Client: What stands out at this site on the N-acetylmuramoyl-L-alanine amidase from Bacteroidota?

Consultant: A tyrosine on a target helix, beside two leucines, offering both a ring to pack against and a hydroxyl for hydrogen bonding. All structures and binding effects here are computed predictions, and experiments might show something different.

Client: Here is the target: MKNIVSLTVFALLLFSSFTTFDRKEVKIRTVVIDAGHGGKDTGCNGASAREKEVALKVALKVGELMEENIPDVKVIYTRKDDRFVELIDRAGIANKNHADLFISIHCNSGPSSAYGTETYTMGLHKTSGNLAVATRENSVILQEEDYEKNYNGFNPKSPQSHILFSLYQSAYIDNSLRFAQKVEKEFKSKVGRTSRGVKQAGFLVLWKSAMPSTLIEIGFLTNPQEEKFLNDKANQTYMASGIYRAFKEYKQELEAMN

And the starting minibinder: MTKEEIHELIEKLAKLEKKGKDNSKEYYETAKKLFEALKENPTKRTLDLIMELFKMAFPESSEYYEQYKEFEKEYKELVS

Backbone model:
Amino acid sequence: MKNIVSLTVFALLLFSSFTTFDRKEVKIRTVVIDAGHGGKDTGCNGASAREKEVALKVALKVGELMEENIPDVKVIYTRKDDRFVELIDRAGIANKNHADLFISIHCNSGPSSAYGTETYTMGLHKTSGNLAVATRENSVILQEEDYEKNYNGFNPKSPQSHILFSLYQSAYIDNSLRFAQKVEKEFKSKVGRTSRGVKQAGFLVLWKSAMPSTLIEIGFLTNPQEEKFLNDKANQTYMASGIYRAFKEYKQELEAMN
Amino acid sequence: MTKEEIHELIEKLAKLEKKGKDNSKEYYETAKKLFEALKENPTKRTLDLIMELFKMAFPESSEYYEQYKEFEKEYKELVS
């Protein structure tokens, strides 16, 4: 009786393990954080602050908070210093490392009175303003040595190109939106920022990402009040904490759906 | 069709469009293959996107306009 029961339980455990192994669980284990611009590409500029520097400081703090507080998460950066990384290589780093989420961090540019945060996913722009943001961020490819080779087929002024990019990203868009919504909620409710909401446009840096991906515009460096906020170390930590808390909730929510 | 194969079709369409060849037989045949692949696991979002692409590529002046109308009929059945 004991030997028959032990053999049956062993067979059921083997069968259950095989069945469980066939059902793919969602685990968020690897995140790539992309500090926008860098090196020869300063990004947009305020009176004294440079986008490449502000974006890097926030990106490094986001990753630090994730690694310190979420022990099962590995953080990979597209850059950790002031160097130039081509847009295609940013997505390439995320793909090569099998990232579960790609987070690009930027500062916005506009009239001196523009303010607030917005978080983008890949998709069709609904307004000329959203297109203008994507067009500006995409224009950096002209500073890249191999841009004709790397971006052959991209036309930033073509509605067809934006549709094709959206199709490329279609498998990931729901989770991208889920994360983006949490980011803007944290900025509004906990960091005290004006949220301009979640938006969509055709960003090259998001184009070939094989996972949920967002581009976060943390505020307008071209607005003096925004620049003062964004260039302050304590406020950079508050912004990074908001992104970190959004990620923590996103990970918990997705993994609870298993 | 794999995700990698679908992405290759999308990249081919992007390259052809950039070269001004979105009215070519090669563009039409590639677009048709993409539509067939997307129908294997259809969503309203992906079908809406490819139909917008077809509308831009195959206007009434296109020699592929009749084929576009057949795709549109098929699309309407899939999203109804």

How do they meet?

Consultant: Residues numbered above 100 are the target's; the others are the binder's. That tyrosine is Y168, and the leucines are L164 and L167. The binder's first helix brings H7, I10 and E11 against Y168, while its third lays L49, L53 and M56 along I163.

Client: What happens with H7L and K18L?

Consultant: They are expected to hurt badly. Both leucines keep the old packing, on Y168 and G153 respectively, but L7 cannot make histidine's hydrogen bonds to Y168. That probably matters, though the paired mutations share the blame. The starting design remains the running best.

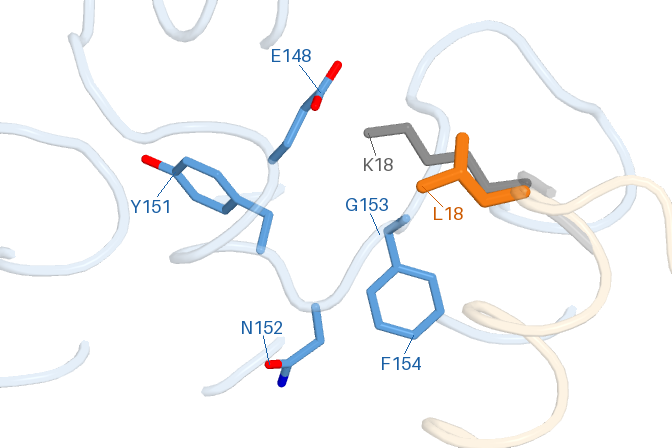
K18L near target N152, G153 and F154, with the old side chain gray, the new one orange and target residues blue. The close-ups each come from a single predicted structure, whose polar contacts are dashed; the text goes by what most predictions agree on, which may be fewer bonds.

Client: And K18M with L53M?

Consultant: This candidate is also expected to hurt greatly. Originally K18 rests on G153, and L53 on Q160, I163 and L164. The mutant cannot be placed reliably on the target, so contacts offer no explanation.

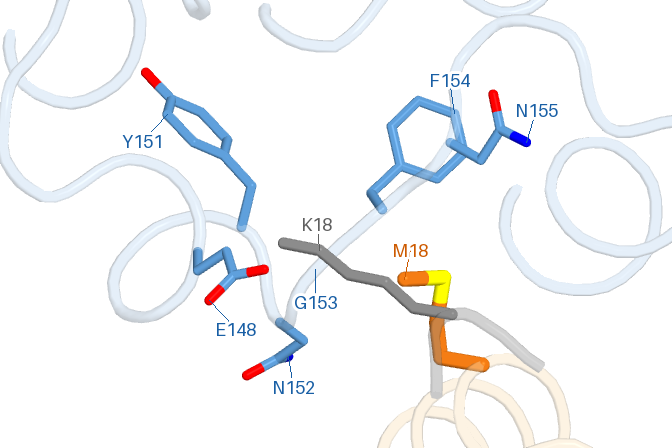
K18M beside target N152, G153 and F154.

Client: How about E11K and D48E?

Consultant: Expect them to hurt severely. E11 packs against Y168 and forms a salt bridge with K208, whereas K11 only grazes N152 and Y168. Putting a positive charge near K208 is a plausible cost. Position 48 goes from no lasting contact to brushing K126.

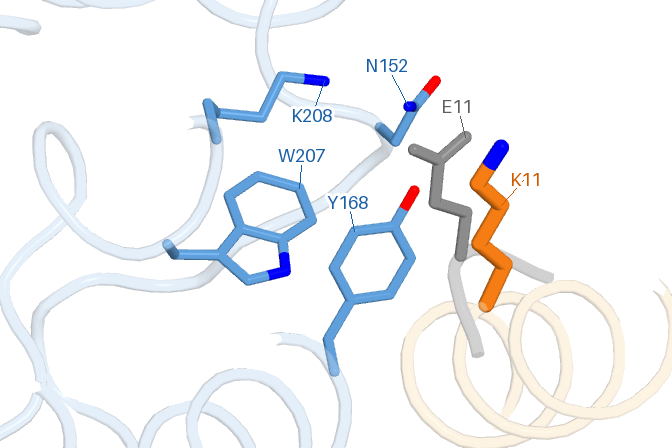
E11K with target N152, Y168 and K208.

Client: What do E17R and M56L do?

Consultant: The pair is expected to hurt. R17 keeps glutamate's hydrogen bond to S158 and adds one to Q160. L56 holds P159 and Q160 but loses methionine's contact with I163. Extra hydrogen bonding evidently doesn't guarantee a better prediction.

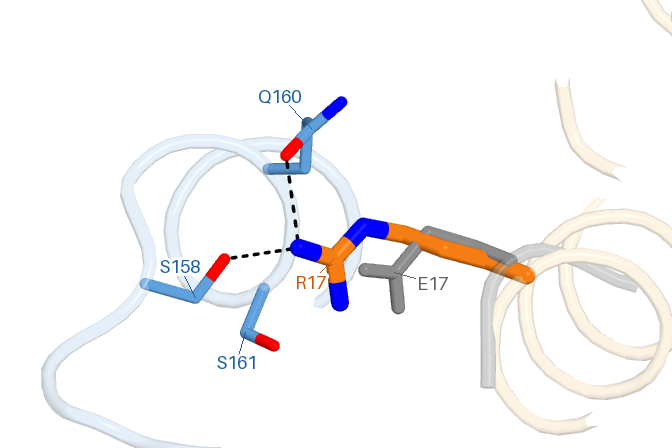
E17R near target S158, Q160 and S161, with the old binder overlaid on the new pose.

Client: Suppose we take L13M and L49A.

Consultant: That is expected to hurt too. M13 sits on L164 as leucine does. However, L49 spans L124, I163, S166 and L167, and alanine reaches only L167, probably leaving this largely hydrophobic patch underfilled.

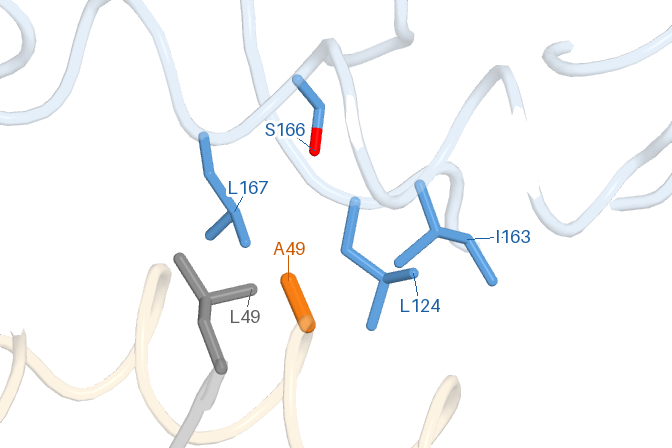
L49A facing target L124, I163, S166 and L167.

Client: What about A14N and M56Y?

Consultant: Together they are expected to hurt. A14 hardly reaches G153 and L164, while N14 hydrogen-bonds to S161. Y56 retains methionine's partners, P159, Q160 and I163. These contacts don't account for the decline.

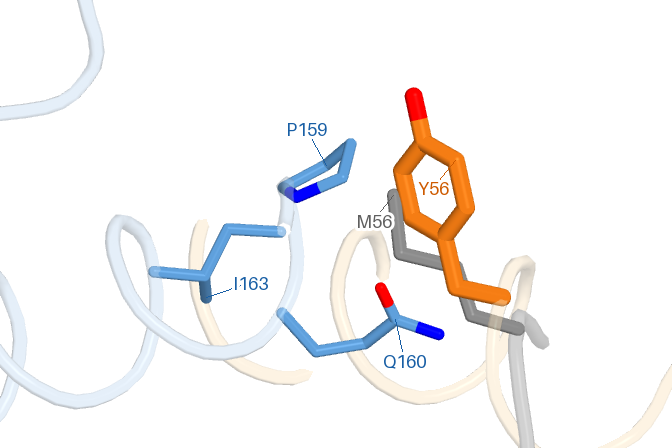
M56Y against target P159, Q160 and I163.

Client: And E11R with E17L?

Consultant: Again, the mutations are expected to hurt. R11 packs on and hydrogen-bonds to Y168 but forfeits the K208 salt bridge. L17 lies against Q160 and S161 without glutamate's hydrogen bond to S158. Either loss could matter. The starting design is still the running best.

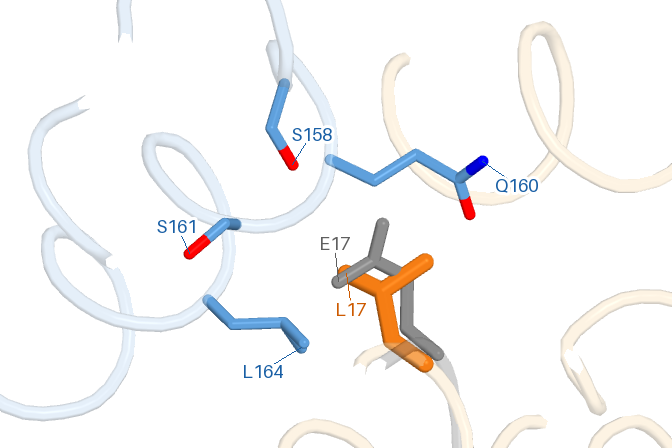
E17L near target S158, Q160 and S161, with the old binder superimposed on the new pose.

Client: How do T43N and R45W fare?

Consultant: They are expected to help, and this candidate becomes the running best. R45 packs only on I173, whereas W45 spreads over S166, Q169, S170, I173 and Q200, hydrogen-bonding to Q200 as well. Position 43, previously without a stable contact, now skims S170, I173 and D174. The broad indole ring seems the likelier contributor, though it isn't tested alone.

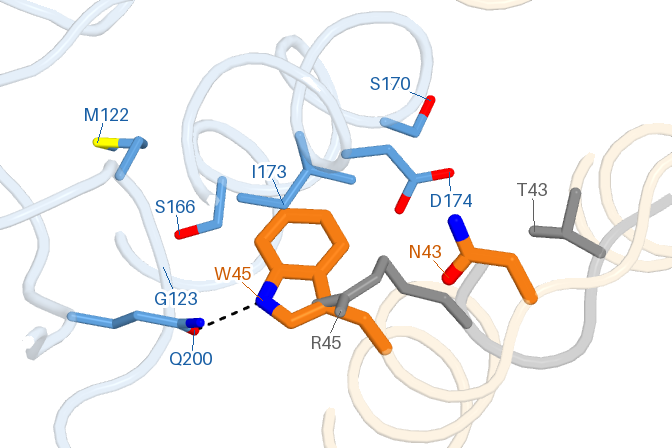
R45W and T43N around target S166, S170, I173, D174 and Q200.

Client: From there, what about W45L and L53F?

Consultant: Those are expected to hurt, so neither carries forward. L45 retains only I173 from tryptophan's footprint and cannot hydrogen-bond to Q200. F53 keeps Q160 and L164 but loses I163. Reduced coverage at either position could explain it.

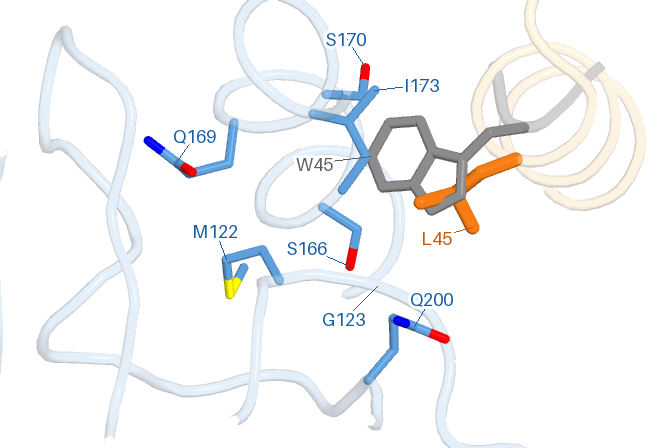
W45L beside target S166, Q169, S170, I173 and Q200.

Client: And I10L with L49M?

Consultant: The pair is expected to hurt substantially. L10 stays on L167 and Y168 but gives up isoleucine's contact with L164. M49 trades S166 for G123 and I163. Elsewhere, E11 slips off Y168 and D22 loses its hydrogen bond to Q160. Even conservative swaps may disturb how the helices sit.

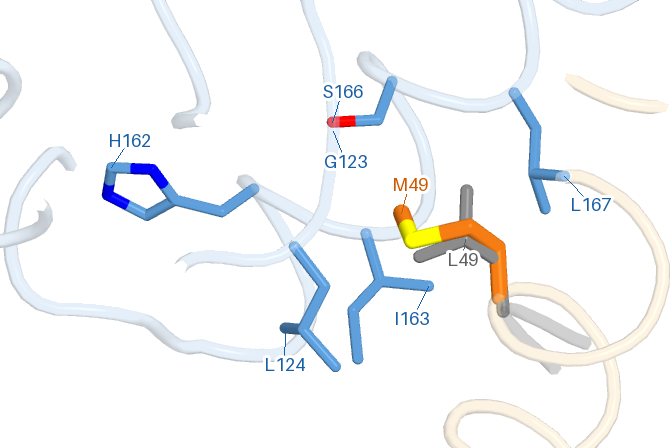
L49M among target G123, L124, I163 and L167.

Client: What comes of K3Y and W45Q?

Consultant: Expect this to hurt a great deal. Y3 meets A171 and Y172, just as lysine does. Q45 preserves the Q200 hydrogen bond but none of tryptophan's packing, and the binder shifts position. The hydrogen bond alone seems a poor substitute for the ring.

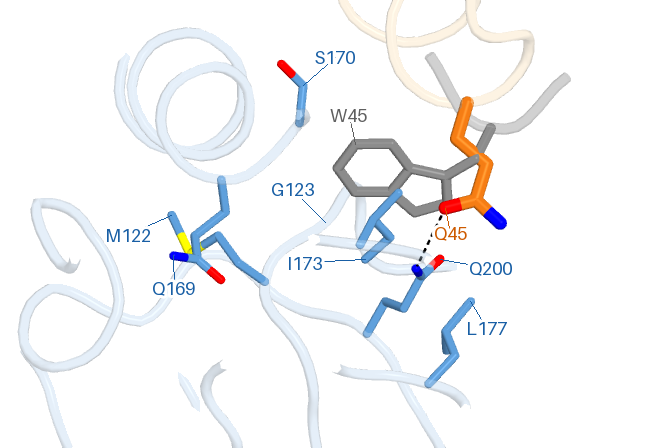
W45Q near target S170, I173 and Q200.

Client: How about T46S and L49F?

Consultant: This combination is expected to help and becomes the running best. F49 keeps leucine's contacts with L124, S166 and L167 and extends to S170 and I173. Serine at 46 only brushes S170, where threonine packs, perhaps making room for the ring. W45 also gains a hydrogen bond to D174.

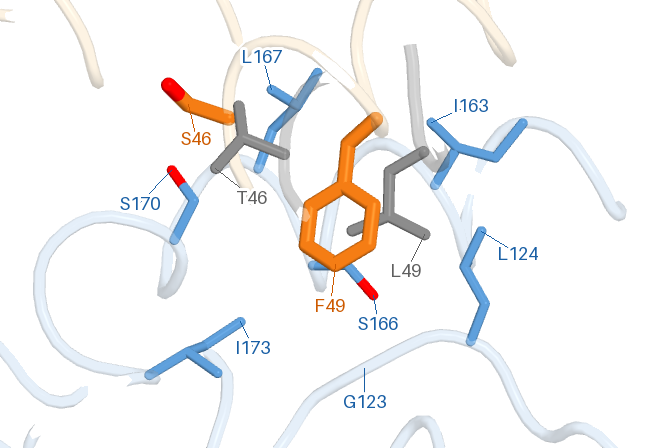
L49F and T46S with target L124, S166, L167, S170 and I173.

Client: And A14M with M56L?

Consultant: They are expected to help, and both join the running best. A14 at this point touches F154, while the longer methionine reaches G153, L164 and W207. L56 keeps the P159, Q160 and I163 contacts. Since M56L also appears in an unfavorable candidate, the new hydrophobic packing at 14 is the more persuasive explanation, though unproven.

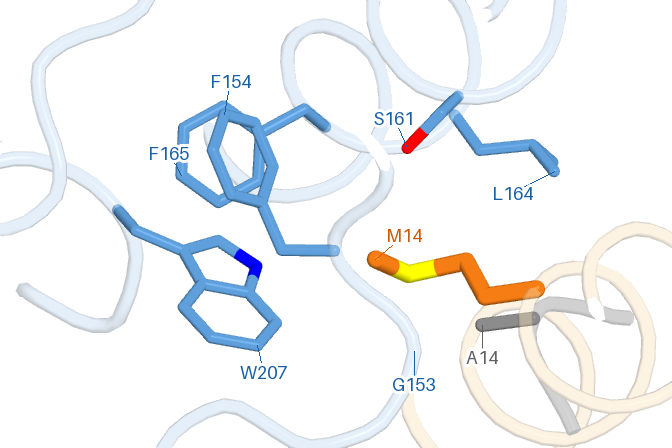
A14M among target G153, F154, L164 and W207.

Client: What about K3Q and E52K?

Consultant: These mutations are expected to help, updating the running best. Position 3 stays peripheral, with glutamine grazing Y168 and A171 as well as Y172. K52 adds L124 to glutamate's contact with I163, plausibly through its longer hydrocarbon stem. Y27 also gains a hydrogen bond to Q160.

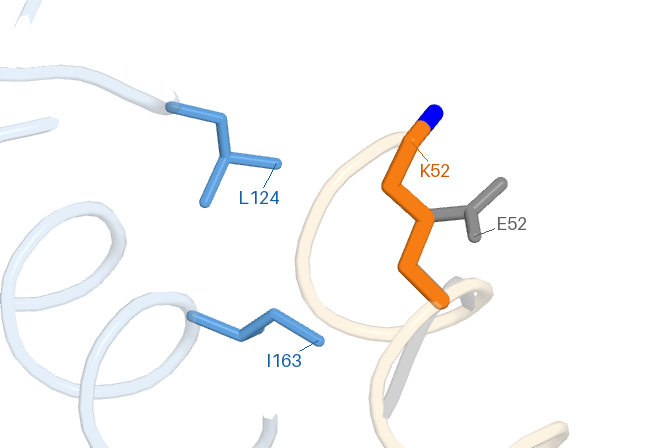
E52K alongside target L124 and I163.

Client: And W45R with K52E?

Consultant: Both restore starting residues, and together they are expected to hurt sharply. R45 replaces the D174 hydrogen bond with a salt bridge and keeps I173, but loses L177 and Q200. E52 leaves L124 and scarcely meets I163. The salt bridge apparently cannot offset the lost packing.

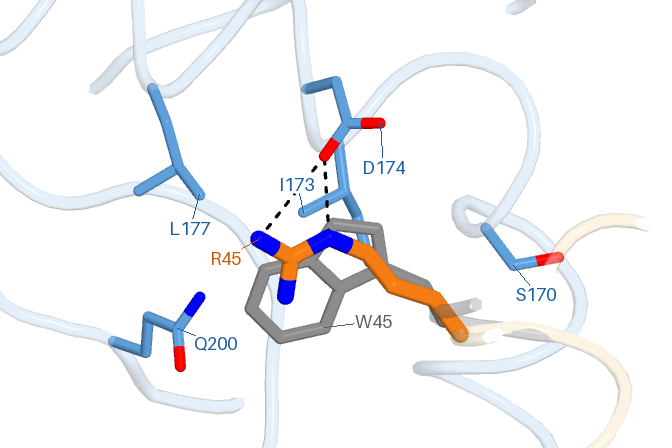
W45R near target I173, D174, L177 and Q200.

Client: What do Y27R and F49Y do?

Consultant: They are expected to hurt heavily, leaving the running best unchanged. R27 makes no lasting target contact, and both Y27's and D22's hydrogen bonds to Q160 disappear. Y49 keeps most of phenylalanine's partners but loses S170. Its hydroxyl may fit poorly, though the losses at Q160 could equally be responsible.

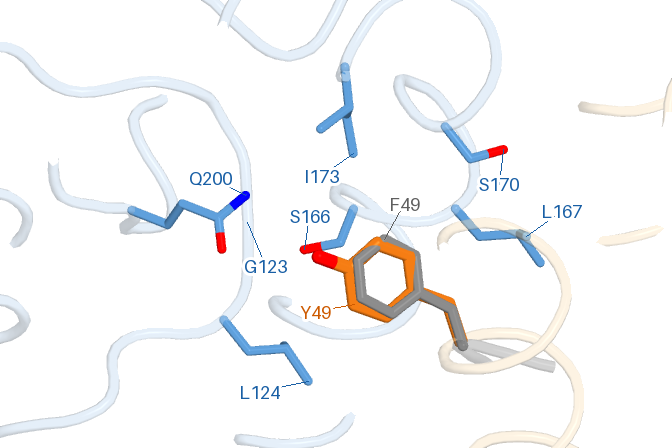
F49Y with target L124, S166, L167, S170 and I173.

Client: Which design is best overall?

Consultant: The one carrying K3Q, A14M, T43N, R45W, T46S, L49F, E52K and M56L. Its interface is modelled with confidence, and it is predicted to be far better than the start.

Its sequence is: MTQEEIHELIEKLMKLEKKGKDNSKEYYETAKKLFEALKENPNKWSLDFIMKLFKLAFPESSEYYEQYKEFEKEYKELVS

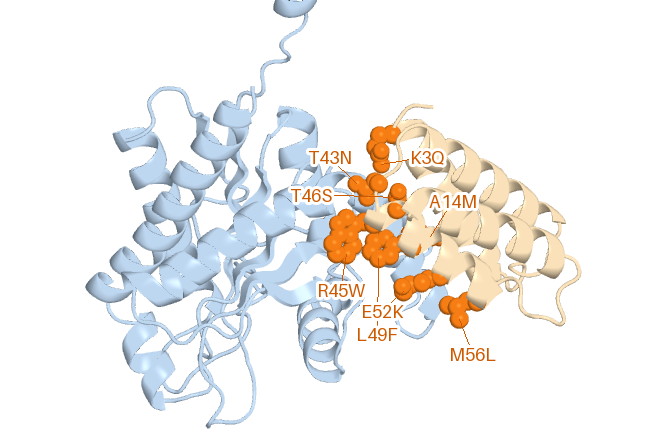
The whole final complex, with the target pale blue, the binder pale orange and side chains that differ from the start as orange spheres.

Client: So what does this target want from a binder?

Consultant: The predictions favor broad hydrophobic coverage with polar anchors around it, although paired mutations leave individual contributions uncertain. They favor tryptophan at 45 over I173 and L177, phenylalanine at 49 between L124 and L167, and methionine at 14 reaching W207. Aliphatic I10, L13, L53 and L56 cover the stretch from P159 to Y168, with K52's stem against L124 and I163.

Among polar contacts, they favor H7 hydrogen-bonding to Y168, an acidic residue at 11 for K208, E17 for S158, and D22 and Y27 for Q160. They argue against a positive charge at 11, a smaller or non-aromatic residue at 45, alanine, methionine or tyrosine at 49, and giving up packing merely to gain a hydrogen bond or salt bridge.